Editing a minibinder against Flaviflexus thioredoxin, one residue at a time

The target is thioredoxin from Flaviflexus, and the binder is an 85-residue minibinder.

Target sequence: MSSTTATARPSPRPGRDARQRSMPSPTLMHCEVLFFTAPWCDPCHQAAPIFSEVTRELGIAASIVDADLTPDLADRFGVESLPTVVVLCEGEVRDSLAGTRPKAELRSFLRRSIGAVHPPDGPGVAD

Starting binder sequence: PLDFDEVRRELAEVEATGDDHKTTFFLRRLIARGMRAADAMDDPAERRAELEEVLDIVLEAKAGLNPKWKAIVQERVDELLAALQ

Structure prediction before any mutation:
Amino acid sequence: MSSTTATARPSPRPGRDARQRSMPSPTLMHCEVLFFTAPWCDPCHQAAPIFSEVTRELGIAASIVDADLTPDLADRFGVESLPTVVVLCEGEVRDSLAGTRPKAELRSFLRRSIGAVHPPDGPGVAD
Amino acid sequence: PLDFDEVRRELAEVEATGDDHKTTFFLRRLIARGMRAADAMDDPAERRAELEEVLDIVLEAKAGLNPKWKAIVQERVDELLAALQ
């Protein structure tokens, strides 16, 4: 049944989808950041708040991955020690950073790895 | 099924680092990989052989770890042993 939802209601989508395309910023860069950890990993406990702070500063959504629960992902992305940060773009490893790192090093790593896909447009480029 | 020749080569490289953390992580992942590989097999004898080979490798490597790391590996060995019952 072809359903043209042309109900005359006070709907925010009256004619076409054009005006309602202003969505919250989706992950259009197609990159994601994975933080591999495990409960038995003492260095991971110390690294987690630093990682959270840096990703928050940079506006990066990061997924926390328990390597005990997802060994396939650790193997697939070549994660040999914990903690490890993996940057995936379009489902493929763009870069990774193993070990506990100073905050500045982690920040620089993430900016280089993700900033390379975020084209600079001079001053005035929004988030 | 796992390629146990490759597993042994990878383990030797990890052990050469002298880092008990890396060895522990490798062994815990190896157990999980082995259990998944065995679960995909239809033949119970093949499943058991796969898990027994994983167990042999893990027990040998675990013996060289410091006690803290032995305990962490042993936690997952116990899961493997339960699967072998």

All structures and binding effects described here are computed predictions; none of them has been measured.

1. The first step makes the edit F25->V in the binder's helix 2, and the result is expected to be a much weaker binder. In the starting design, F25 lies against W40, A67, V79, E80, S81 and L82 of the target, a broad patch for one side chain. With V25 the model doesn't settle on a reliable placement, so its contacts can't be read. A likely reason is size: valine is too small to cover what the phenylalanine ring covers. F25 stays.

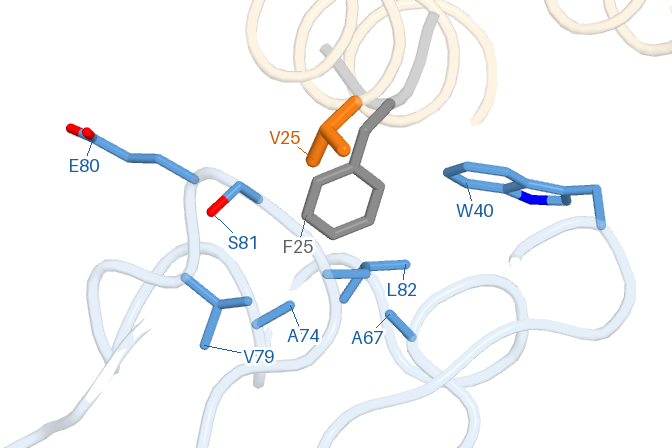
F25->V in close-up, with the old side chain in gray, the new one in orange and target residues W40, A67, V79, E80, S81 and L82 among those in blue. Dashes in these pictures mark polar contacts in a single prediction; the text counts only contacts that most of the models share.

2. Next comes R29->N, also in helix 2, and it is a poorer predicted binder than the starting design, which remains the best design so far. R29 rests on the target's P71 and forms a salt bridge with D75. N29 keeps only a marginal contact with P71, and the salt bridge is gone. Asparagine is shorter and uncharged, so it probably can't replace either interaction. R29 stays.

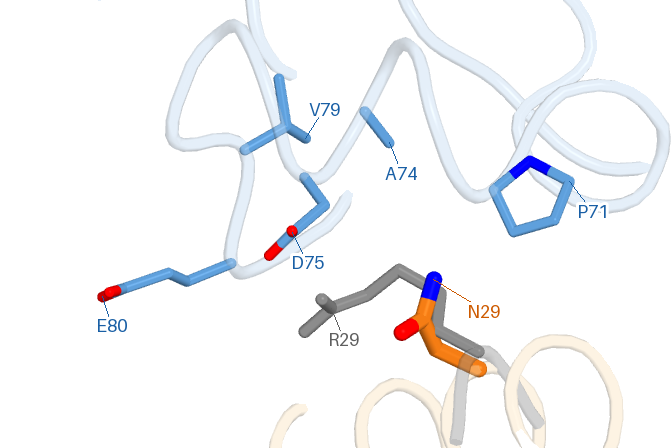
R29->N in close-up, with target residues P71, D75 and V79 among those drawn.

3. The edit H21->Q, near the start of helix 2, gives a better predicted binder. H21 touches the target's L82 and hydrogen-bonds to its backbone. Q21 keeps both interactions and adds contact with W40. The gain may come from glutamine's flexible chain, which can lie along the tryptophan while its amide still serves the backbone. This edit is carried forward, so the best design so far now has Q21.

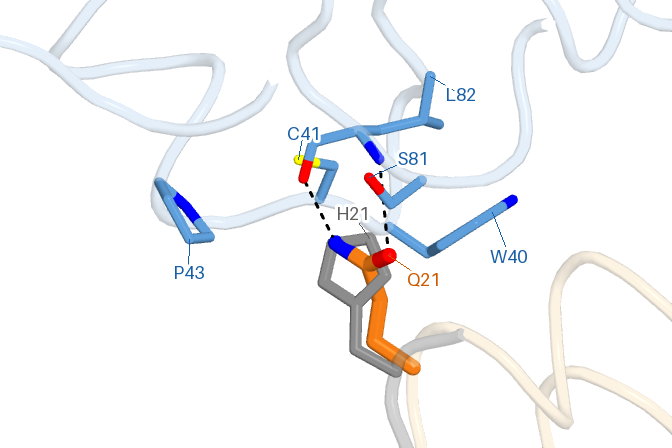
H21->Q in close-up, with target residues W40, C41, S81 and L82 among those drawn.

4. Back at position 25, F25->Y is expected to be a weaker binder than the best design so far. The contacts don't explain it: Y25 meets the same six target residues as F25, namely W40, A67, V79, E80, S81 and L82. The only chemical difference is tyrosine's added hydroxyl, and placing that polar group in a largely nonpolar contact may carry a cost. F25 is kept.

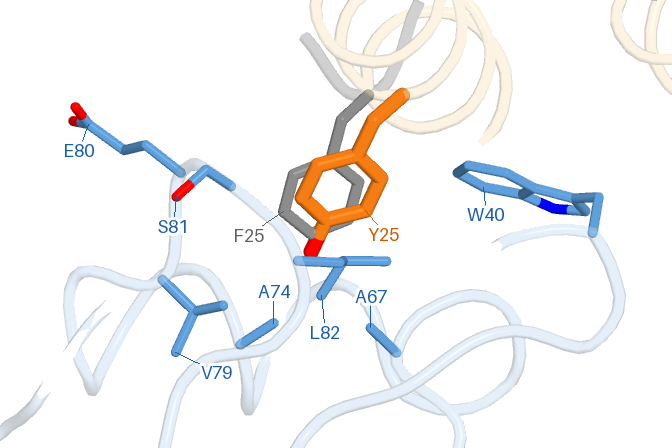
F25->Y in close-up, with target residues W40, A67, V79, E80, S81 and L82 among those drawn.

5. Step five is R28->N in helix 2, and the predicted binding becomes much weaker. R28 does two jobs at once: it lies against W40 and forms a salt bridge with D68, both on the target. N28 makes only slight contact with W40, D68 and P71. Elsewhere, the binder's R33 gains contact with D75, which evidently doesn't make up for the loss. The short, neutral side chain probably gives up both the reach and the charge that arginine supplies. R28 stays.

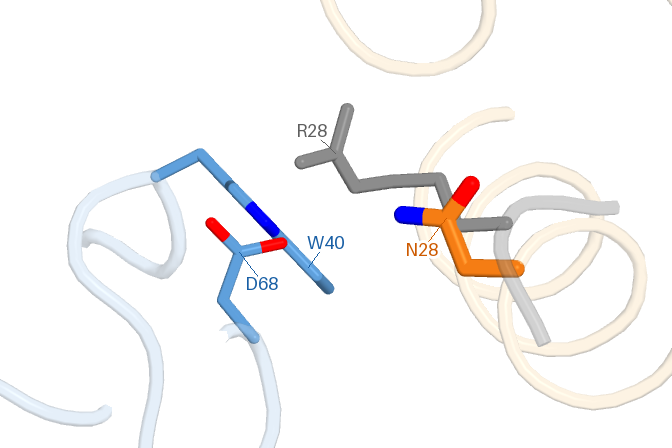
R28->N in close-up, with target residues W40 and D68 drawn.

6. The same position is then tried with a large aromatic residue, R28->F, and this too is a far poorer predicted binder. F28 still touches both W40 and D68, and neighboring binder residues even gain contacts: R29 with D75 and E80, and A32 with D72. What disappears is the salt bridge to D68. An uncharged ring can't answer an aspartate's negative charge, which is the likeliest reason for the drop. The best design so far keeps R28.

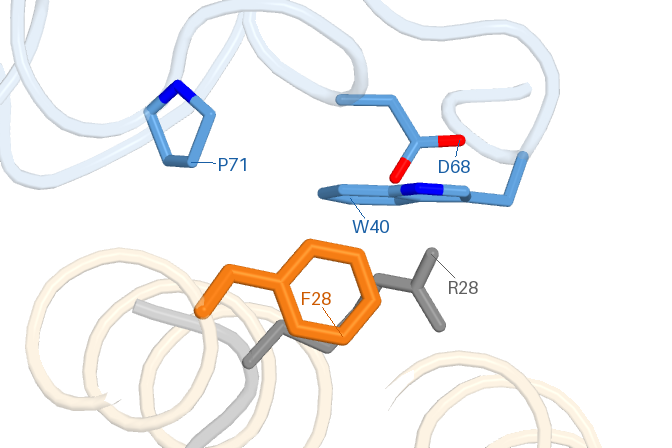
R28->F in close-up, with target residues W40, D68 and P71 drawn.

7. With R29->K, one positive side chain replaces another, and the edit yields a better predicted binder. R29 has its salt bridge with the target's D75. K29 keeps that bridge, touches P71 and D75, and hydrogen-bonds to the backbone of V79. Lysine seems to hold the needed charge while fitting this spot more closely. The edit is carried forward, and the best design so far now has Q21 and K29.

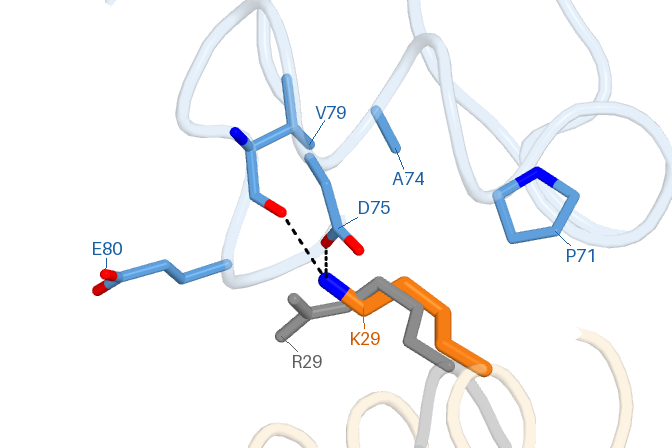
R29->K in close-up, with target residues P71, D75, V79 and E80 among those drawn.

8. One helical turn further along, R33->Y is expected to be a stronger binder than the best design so far. R33 forms a salt bridge with D75. Y33 exchanges it for a hydrogen bond to D75, another to the backbone of P71, and contact with both residues. There are small losses elsewhere: F25 no longer touches S81, and K29 drops its hydrogen bond to V79. Tyrosine offers both a ring for the proline and a hydroxyl for polar partners, which plausibly outweighs the lost charge pair. The edit is kept, giving Q21, K29 and Y33.

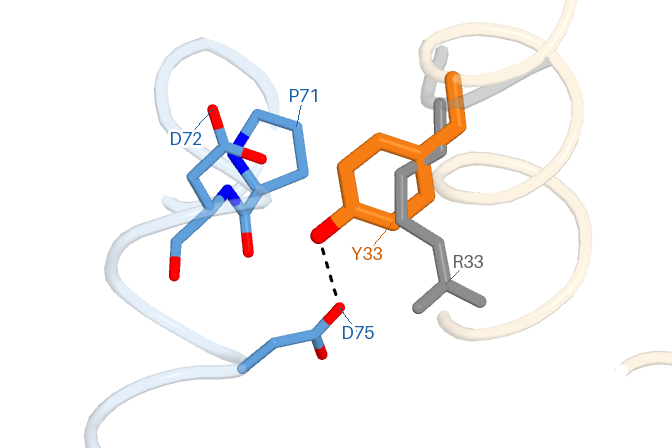
R33->Y in close-up, with target residues P71, D72 and D75 drawn.

9. The edit R76->Q moves to the binder's helix 4, and it is a poorer predicted binder. R76 forms a salt bridge with the target's D68 and hydrogen-bonds to that residue's backbone, so it shares D68 with R28. Q76 has little more than a grazing contact there. Glutamine is polar but neutral, and the missing charge probably accounts for much of the decline. R76 stays.

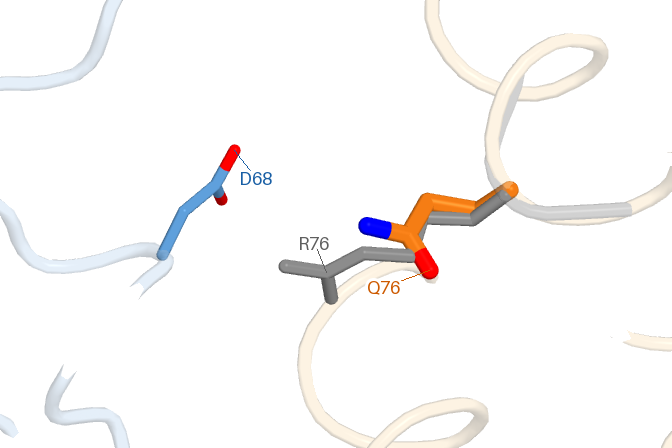
R76->Q in close-up, with target residue D68 drawn and the old binder laid onto the new pose.

10. Position 21 returns with Q21->N, and the predicted binding is far weaker. N21 still hydrogen-bonds to the backbone of L82, but the contacts Q21 makes with the side chains of W40 and L82 are gone. Asparagine carries the same amide on a shorter chain, so the lost length is the likely problem. The hydrogen bond alone does not appear to be enough here. The best design so far keeps Q21.

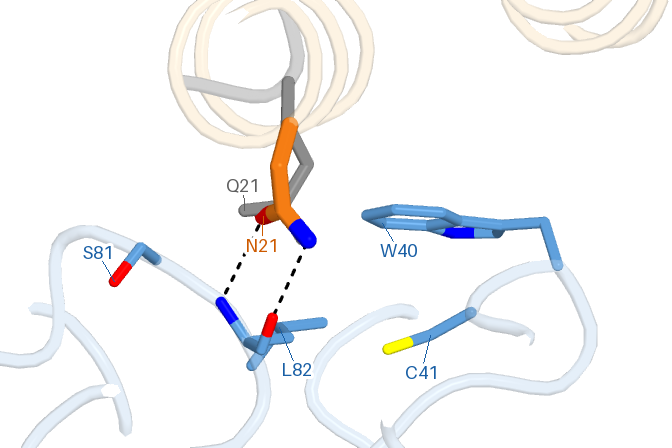
Q21->N in close-up, with target residues W40, C41, S81 and L82 drawn.

11. Step eleven, E10->K, is in helix 1, at a position with no steady contact with the target. It is expected to be a weaker binder, although K10 gains a salt bridge and contact with the target's E80. Other contacts appear too: L2 touches D75 and hydrogen-bonds to it through its own backbone, and F26 reaches E80. At the same time Q21 loses its contacts with W40 and L82. The new interactions may come at the expense of that better-placed residue. E10 stays.

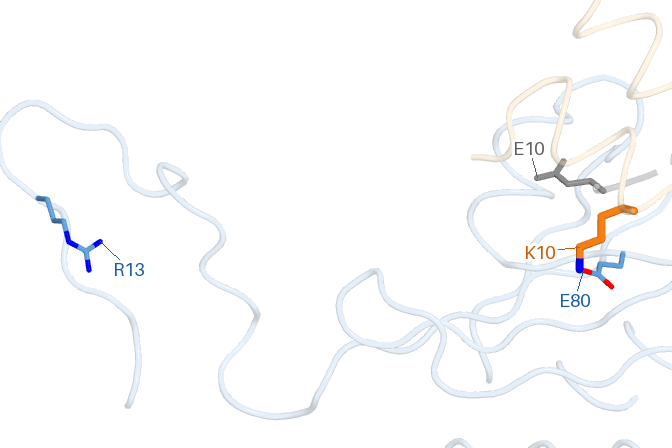
E10->K in close-up, with target residues R13 and E80 drawn.

12. In K29->E the charge at position 29 is reversed, and the result is a far poorer predicted binder. K29 lies on the target's P71 and forms a salt bridge with D75. E29 still touches P71, but the bridge is lost and its negative charge now sits close to D68, which is also negative. Repulsion between like charges is the natural explanation. K29 is kept.

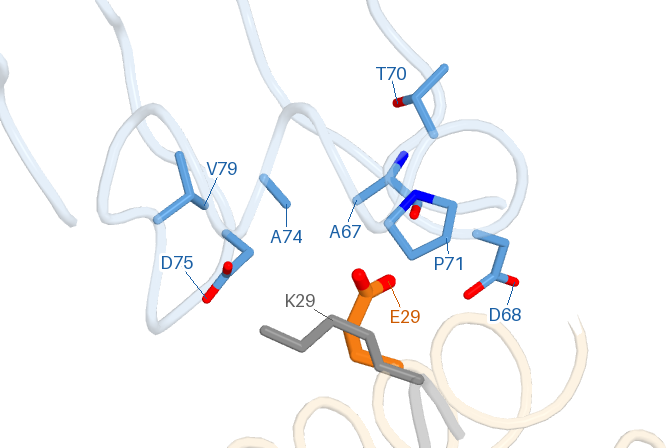
K29->E in close-up, with target residues D68, P71, D75 and V79 among those drawn.

13. R28->I puts a branched, nonpolar side chain at position 28, and the design is expected to bind much more weakly. I28 still touches W40, but the salt bridge to D68 is gone, and the binder's R76 also loses its hydrogen bond to the backbone of D68. As with the phenylalanine edit here, contact with the tryptophan seems unable to stand in for the positive charge. R28 stays.

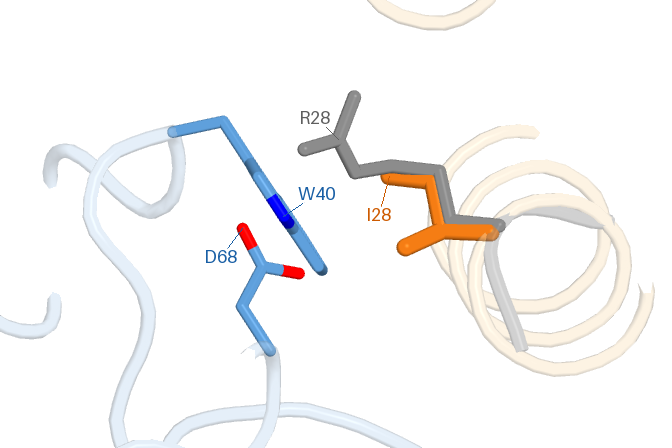
R28->I in close-up, with target residues W40 and D68 drawn.

14. The edit K22->R, in helix 2, comes out level with the best design so far in predicted binding. K22 touches the target's S81. R22 does the same and adds a salt bridge with E80, while the binder as a whole shifts its pose slightly or more; how that shift matters isn't clear. The extra bridge may simply be offset by it. With no gain to carry forward, K22 stays.

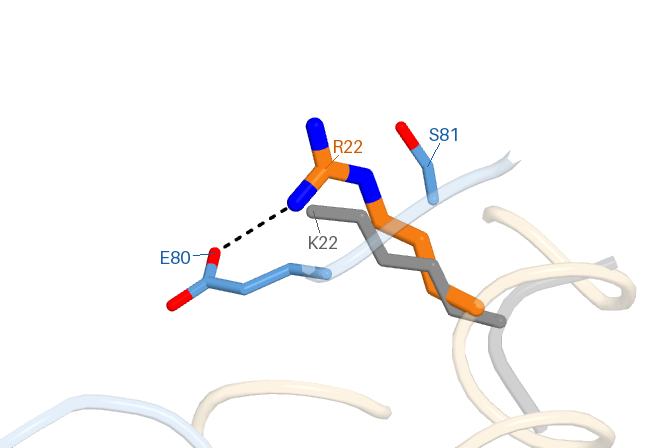
K22->R in close-up, with target residues E80 and S81 drawn.

15. At the same position, K22->L is a poorer predicted binder. L22 touches S81 just as K22 does, but the pose shifts again. Y33 gains a hydrogen bond to D72, while Q21 loses contact with L82 and F25 loses contact with V79. A nonpolar side chain beside a serine and near the acidic E80 has little to offer, which may contribute. The best design so far keeps K22.

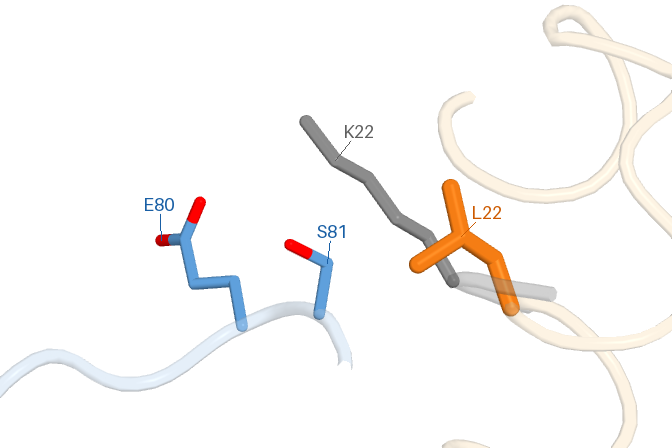
K22->L in close-up, with target residues E80 and S81 drawn.

16. E13->Y, in helix 1, leaves the predicted binding essentially unchanged. E13 has no steady contact with the target. Y13 finds one, with T4 near the start of the target chain, and the pose shifts so that Y33 gains a hydrogen bond to D72. Neither addition brings a visible benefit, and the contacts don't say why. E13 stays.

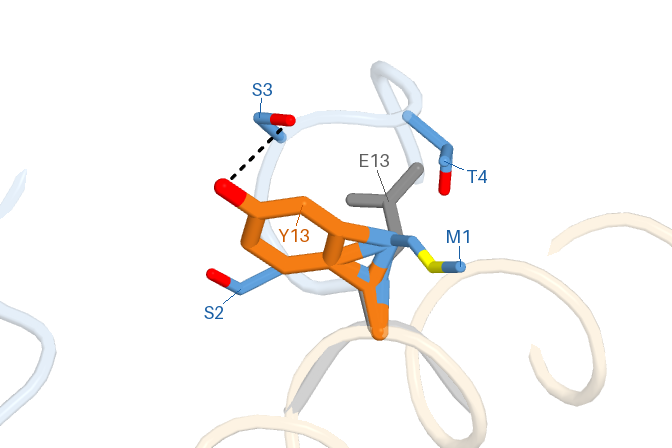
E13->Y in close-up, with target residues M1, S2, S3 and T4 drawn and the old binder laid onto the new pose.

17. F25->T brings a small, partly polar side chain to position 25, and it is expected to be a far weaker binder. In the best design so far, F25 covers W40, A67, V79, E80 and L82. For T25 the model gives no placement firm enough to read contacts from, as with valine at this position. Both are much smaller than phenylalanine, so lost coverage again looks like the cause. F25 stays.

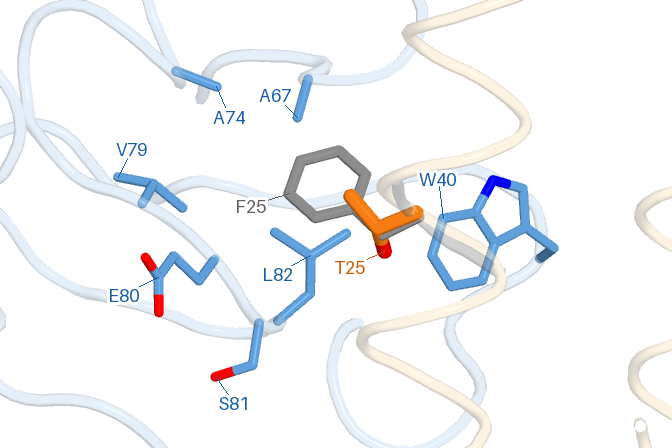
F25->T in close-up, with target residues W40, A67, V79, E80 and L82 among those drawn and the variant laid onto the earlier design's pose.

18. Finally, Q21->E is a much poorer predicted binder than the best design so far. Q21 touches W40 and L82 and hydrogen-bonds to the backbone of L82. E21 has only faint contact with W40, C41 and L82, and the hydrogen bond is gone. Glutamate is nearly the same size as glutamine, so the cause is probably its negative charge in place of a neutral amide. Q21 stays.

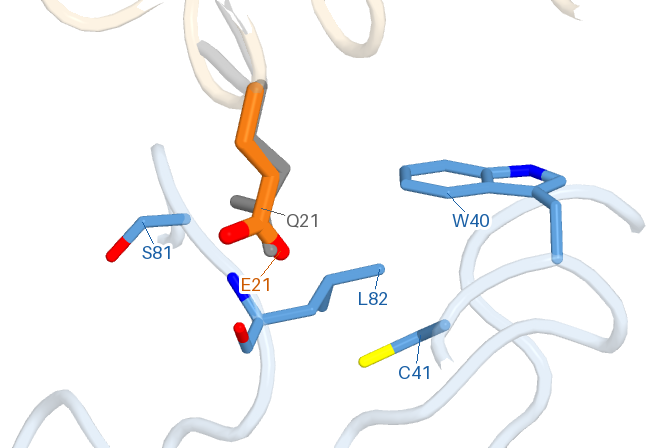
Q21->E in close-up, with target residues W40, C41, S81 and L82 drawn.

The overall best is therefore the design from step eight, which carries H21->Q/R29->K/R33->Y. It is expected to be a far stronger binder than the starting design.

Final binder sequence: PLDFDEVRRELAEVEATGDDQKTTFFLRKLIAYGMRAADAMDDPAERRAELEEVLDIVLEAKAGLNPKWKAIVQERVDELLAALQ

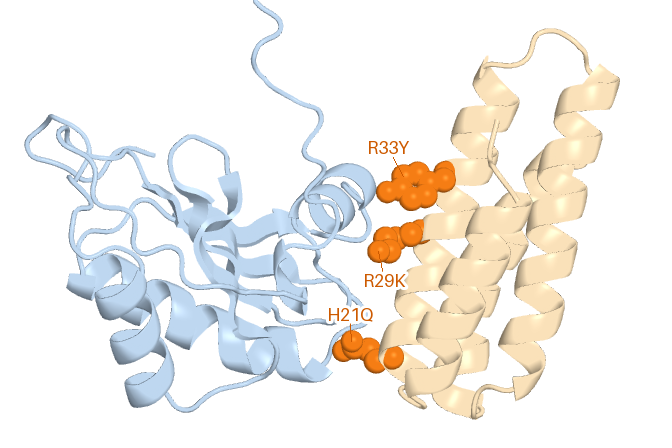
The whole final complex, with the target in pale blue, the binder in pale orange and the side chains that differ from the start as orange spheres.

What does this thioredoxin want from a binder? The predictions favor one helix that combines an aromatic anchor with well-placed positive charge. Position 25 calls for phenylalanine: valine and threonine do much worse, and even tyrosine loses ground. Position 28 needs arginine, which pairs with D68 while lying on W40; neither nonpolar replacements nor a short polar one will do. In helix 4, R76 supports the same aspartate, and neutral glutamine is weaker there.

Position 29 wants a positive side chain facing D75, with lysine preferred over arginine, and an acid should be avoided. Position 21 wants a neutral side chain long enough to touch W40 and L82 while bonding to the L82 backbone. Glutamine does this better than histidine, while asparagine and glutamate fall far short. At position 33, tyrosine beats arginine beside P71 and D75, though nothing else is tried there. Position 22 accepts lysine or arginine equally but not leucine.

Finally, new contacts are not a goal in themselves. The edits at positions 10 and 13 both create them, and neither improves the predicted binding. W69, I72 and R36 also touch the target in the final model, but no edit tests them, so their importance remains open.